The binder covers a surface of the bacterial UPF0235 protein BWX66_01498 that centres on a β-strand and the loop following it, with neighbouring strands and helices at the margins. It is a nanobody (VHH) of 112 residues. All structures and binding effects described here come from computation rather than experiment.

Target sequence: MSWIEQRNDGVVVLISVRPRASRSAVTGISGGRLRVEVNSAPQDGEATRQALETLAKAVGAKASDATLLQGATNRHKVVFIAGVQVDECKKRLGID

Starting nanobody sequence: EVQLVESGGGLVQAGGSLRLSCVASGIDLGEHPLAWYRQPPGNERDWVATIRRDFYFEADSVKGRFTVSRDNAKNTLYLQMNSLEPEDTATYYCWDQNHNIWGQGTLVTVSS

Predicted starting complex, target first:
Amino acid sequence: MSWIEQRNDGVVVLISVRPRASRSAVTGISGGRLRVEVNSAPQDGEATRQALETLAKAVGAKASDATLLQGATNRHKVVFIAGVQVDECKKRLGID
Amino acid sequence: EVQLVESGGGLVQAGGSLRLSCVASGIDLGEHPLAWYRQPPGNERDWVATIRRDFYFEADSVKGRFTVSRDNAKNTLYLQMNSLEPEDTATYYCWDQNHNIWGQGTLVTVSS
Repeated sequence: MSWIEQRNDGVVVLISVRPRASRSAVTGISGGRLRVEVNSAPQDGEATRQALETLAKAVGAKASDATLLQGATNRHKVVFIAGVQVDECKKRLGID
Repeated sequence: EVQLVESGGGLVQAGGSLRLSCVASGIDLGEHPLAWYRQPPGNERDWVATIRRDFYFEADSVKGRFTVSRDNAKNTLYLQMNSLEPEDTATYYCWDQNHNIWGQGTLVTVSS
């Protein structure tokens, strides 16, 4: 199962959000999902917002280019990021 | 200030159709992401479909049966549900990603 796939002019990324981290960062792949750490609490919607922003910046996109497809209430999320390509995302993240 | 109000749920026989509405106030629906989720009895909320200006995505379980649209003049998001199955029974919610605001939901019951 691929953690990132090309869709249209963007990418679909499988992530796992870790709240209450010391900083916001993309920290690697675990269990077929990209780990995204955020420094907010899990239940106020802020963790989701920070996760989308953190992921978008890490792949060279704007936060407004990120759309949550699955997981509005789950740490396991599926995110679409417009305007980026799989190979560029992997290069920016230093993965593969 | 942002409110989402779903309507259009009800009891329908399998194979039937319903159209749900989600009326937004306090925001212009414009082009930002809006989604439908559903919560089957005793289960967690599952994603159904998402729409924004430049794309539309839907869950595999509803592909080909459900259609999302919006009417910006009425500030309303729609979910057209066709070929309903008992497994589609759930409370349906609309969700505004930008404000993390949910509606209160509308119940759809599909009888066999």

Each chain is numbered sequentially, without an antibody numbering scheme. The target's central strand spans Ala66 to Gln70, and its loop Gly71 to Asn74. In the starting model, nanobody framework residues Tyr37, Trp47 and Trp102 meet the loop and the end of the strand. Pro33 of CDR1, Arg52, Phe55 and Phe57 of CDR2, and Trp95, Gln97 and Asn100 of CDR3 complete the interface. Each variant is made from, and compared with, the best design so far.

## Variant 1: Trp95Phe

With Trp95Phe in place, predicted binding is far weaker than for the starting design. In CDR3, Trp95 lies against target Leu68 and Ala72. Phenylalanine is also aromatic, but its smaller ring may leave this hydrophobic patch underfilled. The variant cannot be placed reliably on the target, so the explanation is tentative. The starting design is kept.

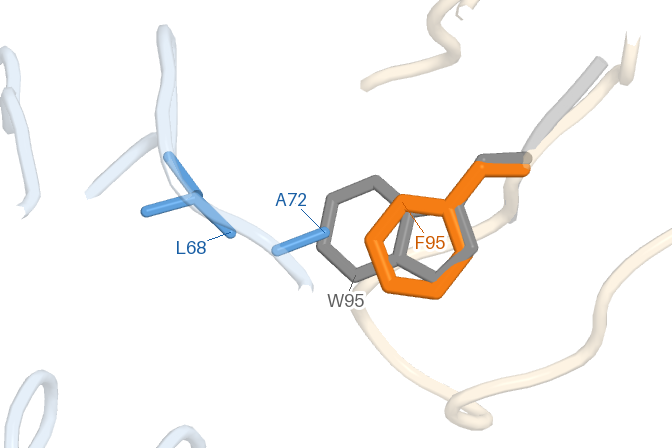
Trp95Phe beside target Leu68 and Ala72, with the old side chain in gray, the new one in orange and target residues in blue. Each close-up shows one of several predicted models, with close polar atoms joined by dashes; the text goes by what most predictions agree on, which may be fewer bonds.

## Variant 2: Phe55Tyr, Phe57Met, Trp95Ile

Of the starting design and the variant carrying Phe55Tyr, Phe57Met and Trp95Ile, the better predicted binder is by far the starting design, which stays. Its Phe55 touches target Thr67 and Phe80, while its Phe57 meets target Arg7, Leu69 and Phe80. The variant alters both CDR2 rings and removes the CDR3 indole. Its binding geometry is uncertain, and no single mutation can be blamed.

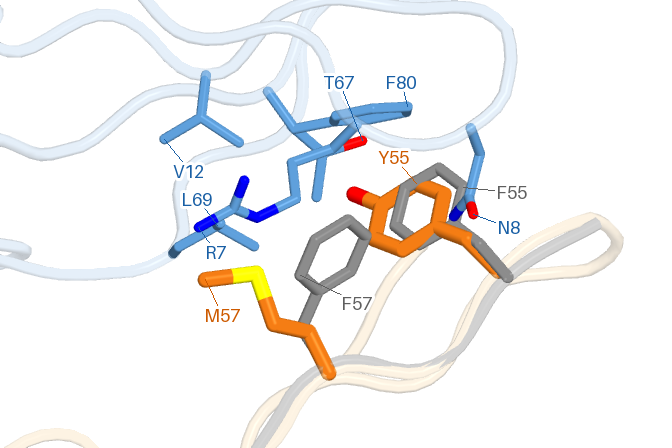
Phe57Met and Phe55Tyr, laid onto the earlier design's pose, near target Arg7, Thr67, Leu69 and Phe80.

## Variant 3: Asn100Ser

Once Asn100Ser is introduced, the modelled interaction strengthens. Serine keeps this CDR3 position's contact with target Gly45, and nanobody Trp102 gains one with target Thr73. Glycine leaves its backbone exposed, and a shorter polar side chain may settle against it more easily. Ser100 is carried forward.

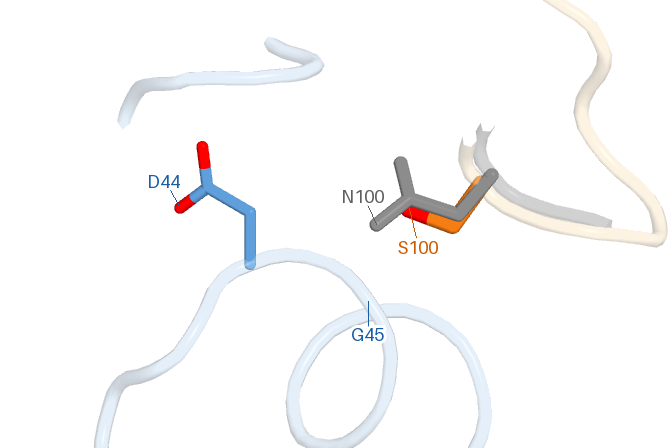
Asn100Ser next to target Asp44 and Gly45.

## Variant 4: Ser100Pro

The Ser100Pro variant is predicted to be a weaker binder than the best design so far. Proline still touches target Gly45, and nanobody Arg52 gains a hydrogen bond to the backbone of target Asp65, but nanobody Gln97 loses contact with target Leu52. The rigid ring may distort CDR3. Serine stays.

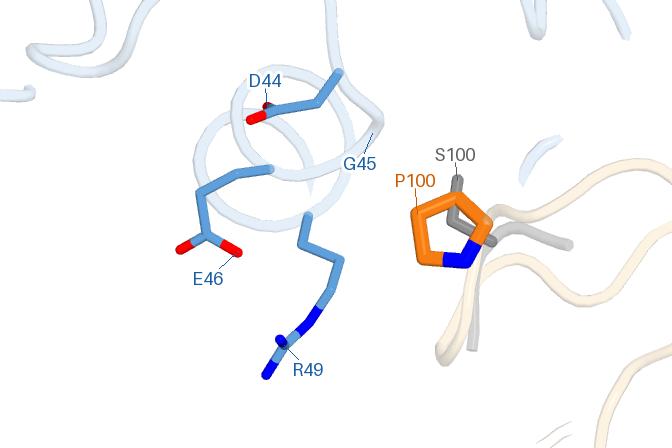
Ser100Pro with target Asp44, Gly45, Glu46 and Arg49.

## Variant 5: Trp95Phe

The computed verdict on Trp95Phe, now in the Ser100 background, is greatly reduced binding. As before, replacing the indole that covers target Leu68 and Ala72 yields no dependable model of the complex. The agreement between backgrounds suggests that an aromatic ring alone is insufficient and that tryptophan's size or shape matters. Trp95 is retained.

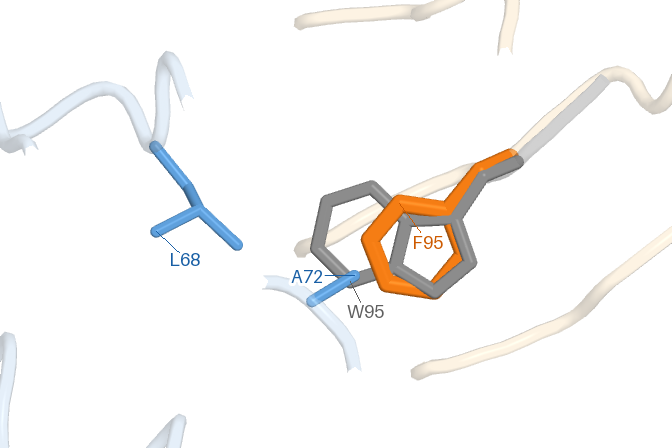
Trp95Phe alongside target Leu68 and Ala72.

## Variant 6: Ser100Leu

With Ser100Leu in place, binding is expected to be weaker than for the best design so far. Leucine keeps the contact with target Gly45 and also reaches target Arg49. The wider reach brings no benefit, perhaps because a bulky hydrocarbon suits these polar surroundings poorly. The mutation is dropped.

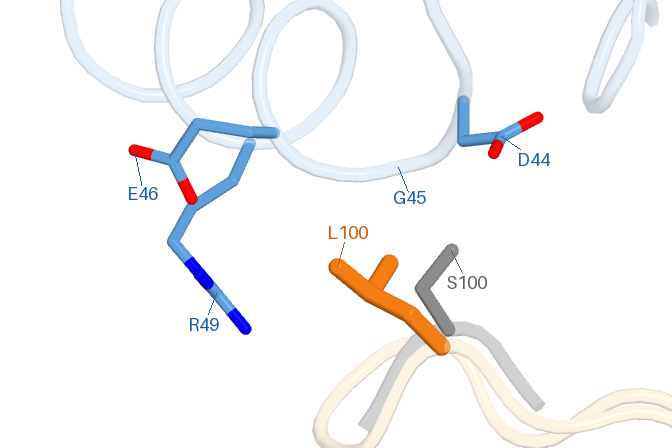
Ser100Leu near target Asp44, Gly45, Glu46 and Arg49.

## Variant 7: Phe57Tyr

Between the best design so far and its Phe57Tyr variant, the prediction favors the former, so Phe57 stays. The phenylalanine rests against target Leu69 and Phe80. Tyrosine keeps Phe80 but trades Leu69 for target Arg7, while nanobody Pro33 and Gln97 both lose their packing against target Thr67. Accommodating the hydroxyl may shift the ring and loosen the fit along the strand.

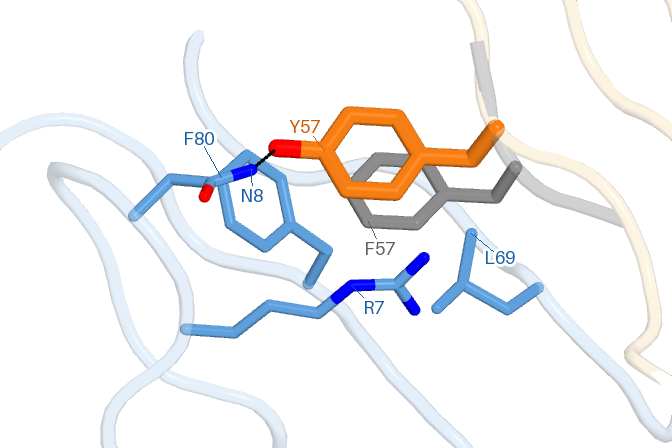
Phe57Tyr among target Arg7, Asn8, Leu69 and Phe80.

## Variant 8: Ser100Gly

Once Ser100Gly is introduced, the predicted interaction weakens. Without a side chain, position 100 no longer touches target Gly45 consistently, and CDR3 may become more flexible. Smallness alone therefore does not seem to explain serine's advantage. Ser100 remains.

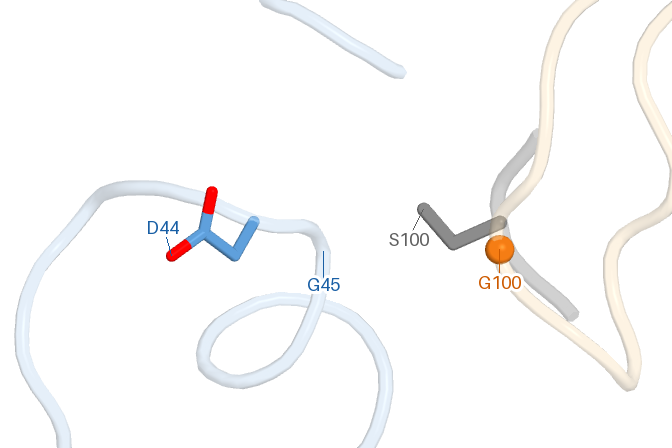
Ser100Gly opposite target Asp44 and Gly45.

## Variant 9: Thr50Val

The Thr50Val variant is a weaker computed binder than the best design so far. In CDR2, Thr50 only grazes target Thr67, Leu68 and Leu69. Valine, similar in shape but with a methyl in place of the hydroxyl, makes firmer contact with Thr67 and Leu69. These contacts do not explain the loss, and threonine is kept.

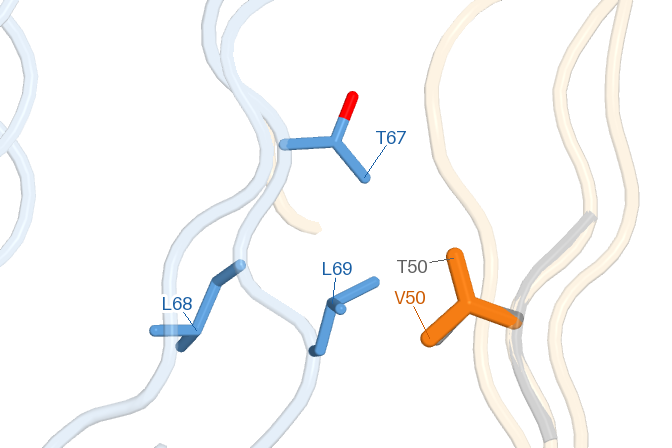
Thr50Val facing target Thr67, Leu68 and Leu69.

## Variant 10: Ser100Val

For Ser100Val, the predicted verdict is sharply reduced binding. Valine still meets target Gly45, and nanobody Arg52 gains packing against target Thr67, so the contacts do not account for the drop. A nonpolar side chain that branches close to the backbone may fit this part of CDR3 badly. Serine is retained.

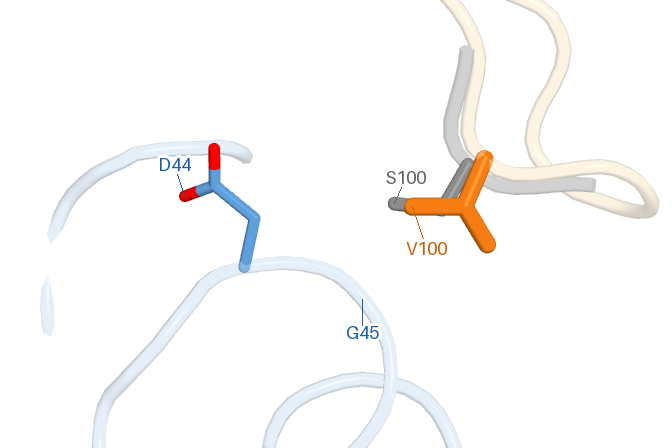
Ser100Val beside target Asp44 and Gly45.

## Variant 11: Phe57Ile

With Phe57Ile in place, modelled binding is much weaker than for the best design so far. Isoleucine holds on to target Leu69 but no longer reaches target Phe80. Since tyrosine loses the opposite partner, phenylalanine's merit appears to be that it spans both hydrophobic residues. Phe57 stays.

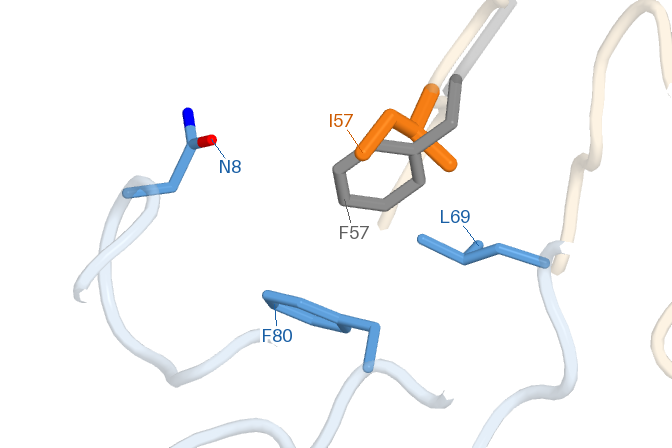
Phe57Ile with target Asn8, Leu69 and Phe80.

## Variant 12: Arg52His, Phe57Ala, Trp95Glu

Set against the variant combining Arg52His, Phe57Ala and Trp95Glu, the best design so far is much the better predicted binder. Its Arg52 forms hydrogen bonds with target Thr67 and the backbone of target Ser64. The variant shortens that side chain, strips the ring from position 57 and puts a charge where Trp95 meets hydrophobic surface. Any of these could contribute, and its placement is too uncertain to interpret. All are discarded.

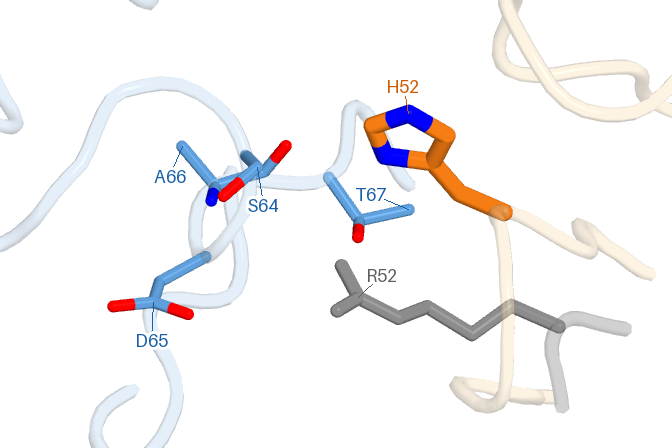
Arg52His near target Ser64, Asp65, Ala66 and Thr67.

## Variant 13: Ser100Asp

Once Ser100Asp is introduced, the interaction is predicted to weaken. Aspartate preserves the contact with target Gly45, and nanobody Gln97 gains packing against target Leu68. However, Gly45 lies between the target's acidic Asp44 and Glu46, which may repel another negative charge. Ser100 is kept.

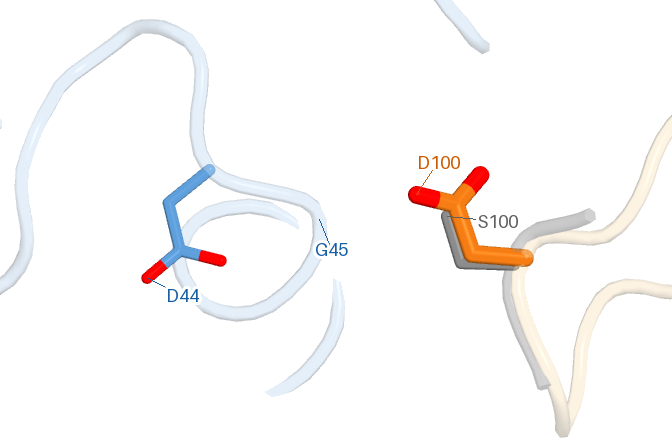
Ser100Asp next to target Asp44 and Gly45.

## Variant 14: Phe55Leu, Gln97Lys, Ser100Gly

The variant with Phe55Leu, Gln97Lys and Ser100Gly is expected to be a far weaker binder than the best design so far. In that design, Phe55 touches target Phe80, and Gln97 lies against target Leu52 and Thr67 while hydrogen bonding to the backbone of target Ala66 and Leu68. Lysine cannot both donate and accept hydrogen bonds as glutamine's amide does. Yet Ser100Gly is unfavorable by itself and the complex is not reliably modelled, so lysine's share is unknown. None is kept.

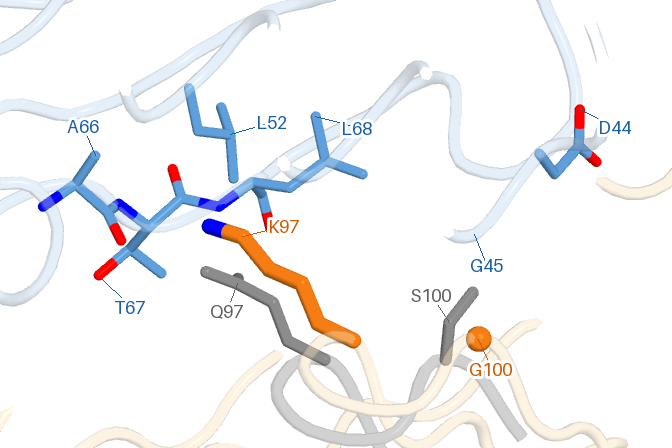
Gln97Lys and Ser100Gly, laid onto the earlier design's pose, near target Gly45, Leu52, Ala66, Thr67 and Leu68.

## Variant 15: Phe55Pro, Phe57Leu, Ser100Thr

The computed verdict on Phe55Pro, Phe57Leu and Ser100Thr together is much reduced binding. The variant removes both rings that meet target Phe80, constrains the CDR2 backbone and adds a branch opposite target Gly45. No trustworthy pose emerges, and the effects cannot be separated. The set is rejected.

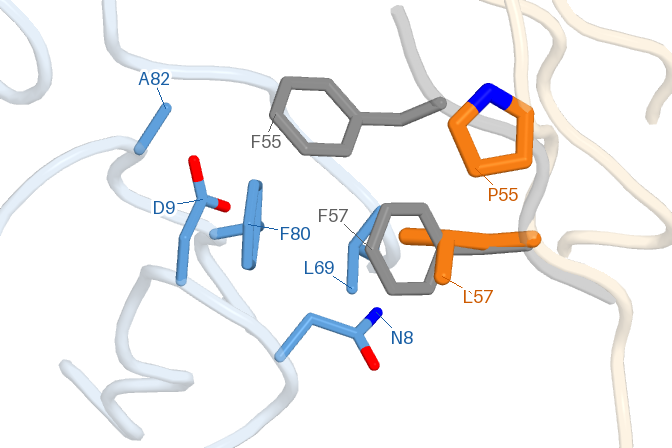
Phe57Leu and Phe55Pro, laid onto the earlier design's pose, near target Asn8, Leu69, Phe80 and Ala82.

## Variant 16: Phe55Ile

With Phe55Ile in place, predicted binding is stronger than for the best design so far. Position 55 gives up its contact with target Phe80 and only brushes target Asn8 and Asp9. Meanwhile, nanobody Arg52 gains a salt bridge with target Asp65 and packing against target Thr67. The benefit seems indirect, as removing the ring may let the arginine settle into a better position. Ile55 is carried forward.

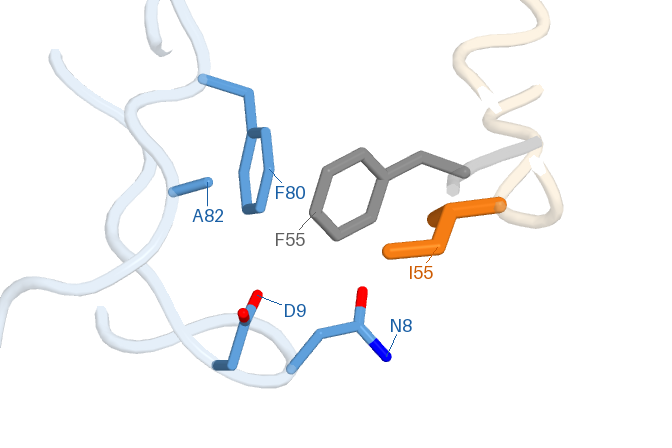
Phe55Ile among target Asn8, Asp9, Phe80 and Ala82.

## Variant 17: Arg52Lys

Of the best design so far and the Arg52Lys variant, the former is the better modelled binder. Lysine preserves the hydrogen bond to the backbone of target Ser64, but loses the salt bridge with target Asp65 and both the hydrogen bond and the packing at target Thr67. Positive charge alone appears insufficient, probably because arginine's broad guanidinium group can engage several partners at once. Arg52 stays.

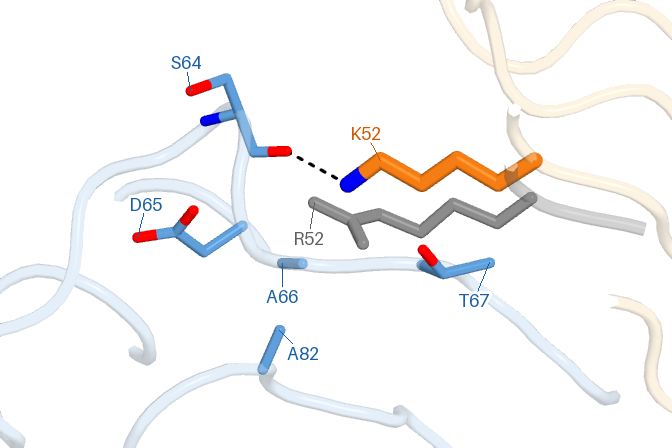
Arg52Lys with target Ser64, Asp65, Ala66 and Thr67.

## Variant 18: Pro33Gln, Arg52Ile, Ile55Leu

Once Pro33Gln, Arg52Ile and Ile55Leu are introduced, the predicted interaction weakens greatly. In CDR1, Gln33 adds a hydrogen bond to the existing contact with target Thr67. Nanobody Ile52 lies against target Thr67 and Phe80, and Leu55 against target Asn8 and Phe80. Nanobody Gln97 gains packing against target Leu68, while Trp102 loses target Thr73. All of Arg52's polar interactions disappear, a plausible cause that this combination does not isolate. None of the mutations is retained.

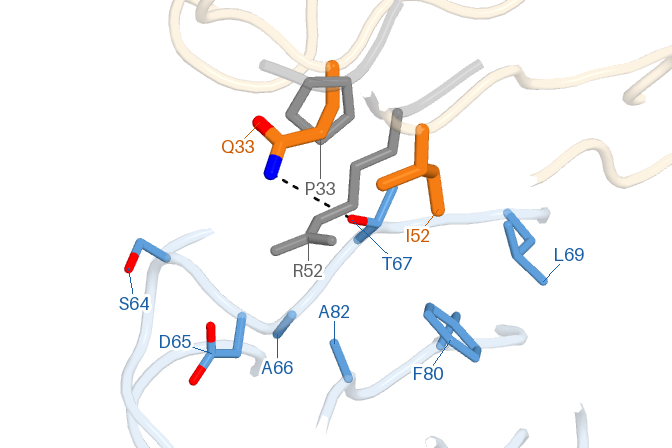
Arg52Ile and Pro33Gln near target Ser64, Asp65, Thr67 and Phe80.

## Variant 19: Asp28Thr, Tyr56Leu, His99Ser

The variant carrying Asp28Thr, Tyr56Leu and His99Ser is predicted to be a stronger binder than the best design so far. Neither position 28 in CDR1 nor position 99 in CDR3 touches the target consistently, before or after. In CDR2, Leu56 just grazes target Arg7, whereas tyrosine makes no lasting contact, and nanobody Thr50 loses packing against target Leu69. The contacts leave the gain unexplained, and no individual mutation can take the credit. All three are carried forward.

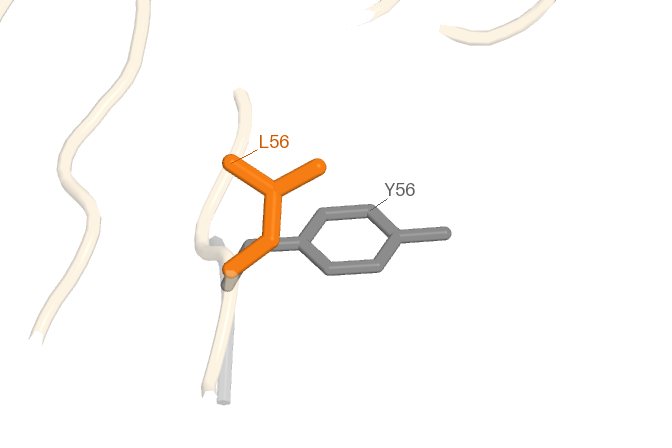
Tyr56Leu, with no target residue close enough to be drawn.

## The resulting design

The best design overall is variant 19, which differs from the start by Asp28Thr, Phe55Ile, Tyr56Leu, His99Ser and Asn100Ser. It is predicted to bind far better than the starting nanobody, and its interface is modelled with confidence.

Final nanobody sequence: EVQLVESGGGLVQAGGSLRLSCVASGITLGEHPLAWYRQPPGNERDWVATIRRDILFEADSVKGRFTVSRDNAKNTLYLQMNSLEPEDTATYYCWDQNSSIWGQGTLVTVSS

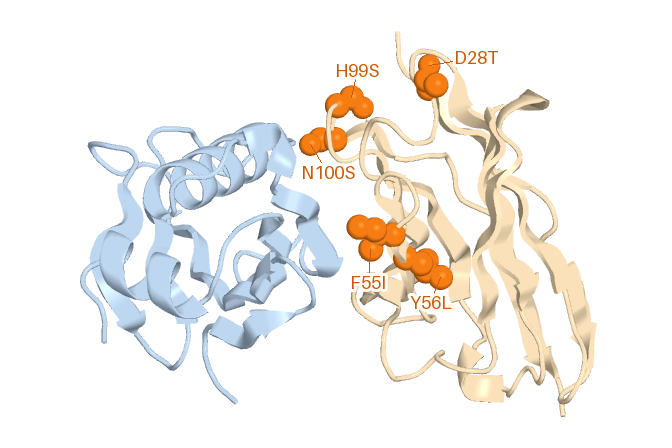
The whole final complex, with the target in pale blue, the nanobody in pale orange and side chains that differ from the start as orange spheres.

## What the target asks of a binder

The predictions favor a binder that combines backbone hydrogen bonds along the target's exposed strand and loop with closely fitted aromatic side chains. Nanobody Gln97 bonds to the backbone of target Ala66 and Leu68, Trp47 to that of target Leu69, and Tyr37 to that of target Ala72. Nanobody Pro33 rests against target Thr67, and Trp102 against target Ala72 and Thr73. None of these is mutated alone, so their roles are inferred from the modelled contacts.

Single mutations support tryptophan at nanobody position 95, over target Leu68 and Ala72, and phenylalanine at 57, spanning target Leu69 and Phe80. They also support arginine at 52, engaging target Ser64, Asp65 and Thr67. At the nanobody's margins, isoleucine is preferred to phenylalanine at 55, and small, uncharged, polar serine is the best residue tried at 100, although neither features among the final model's main contacts.

The predictions argue against even conservative replacements at nanobody positions 52, 57 and 95, against valine at 50, and against glycine, proline, aspartate, leucine or valine at 100. They favor preserving the central contacts and adjusting the residues around them, since added contact alone does not reliably improve computed binding.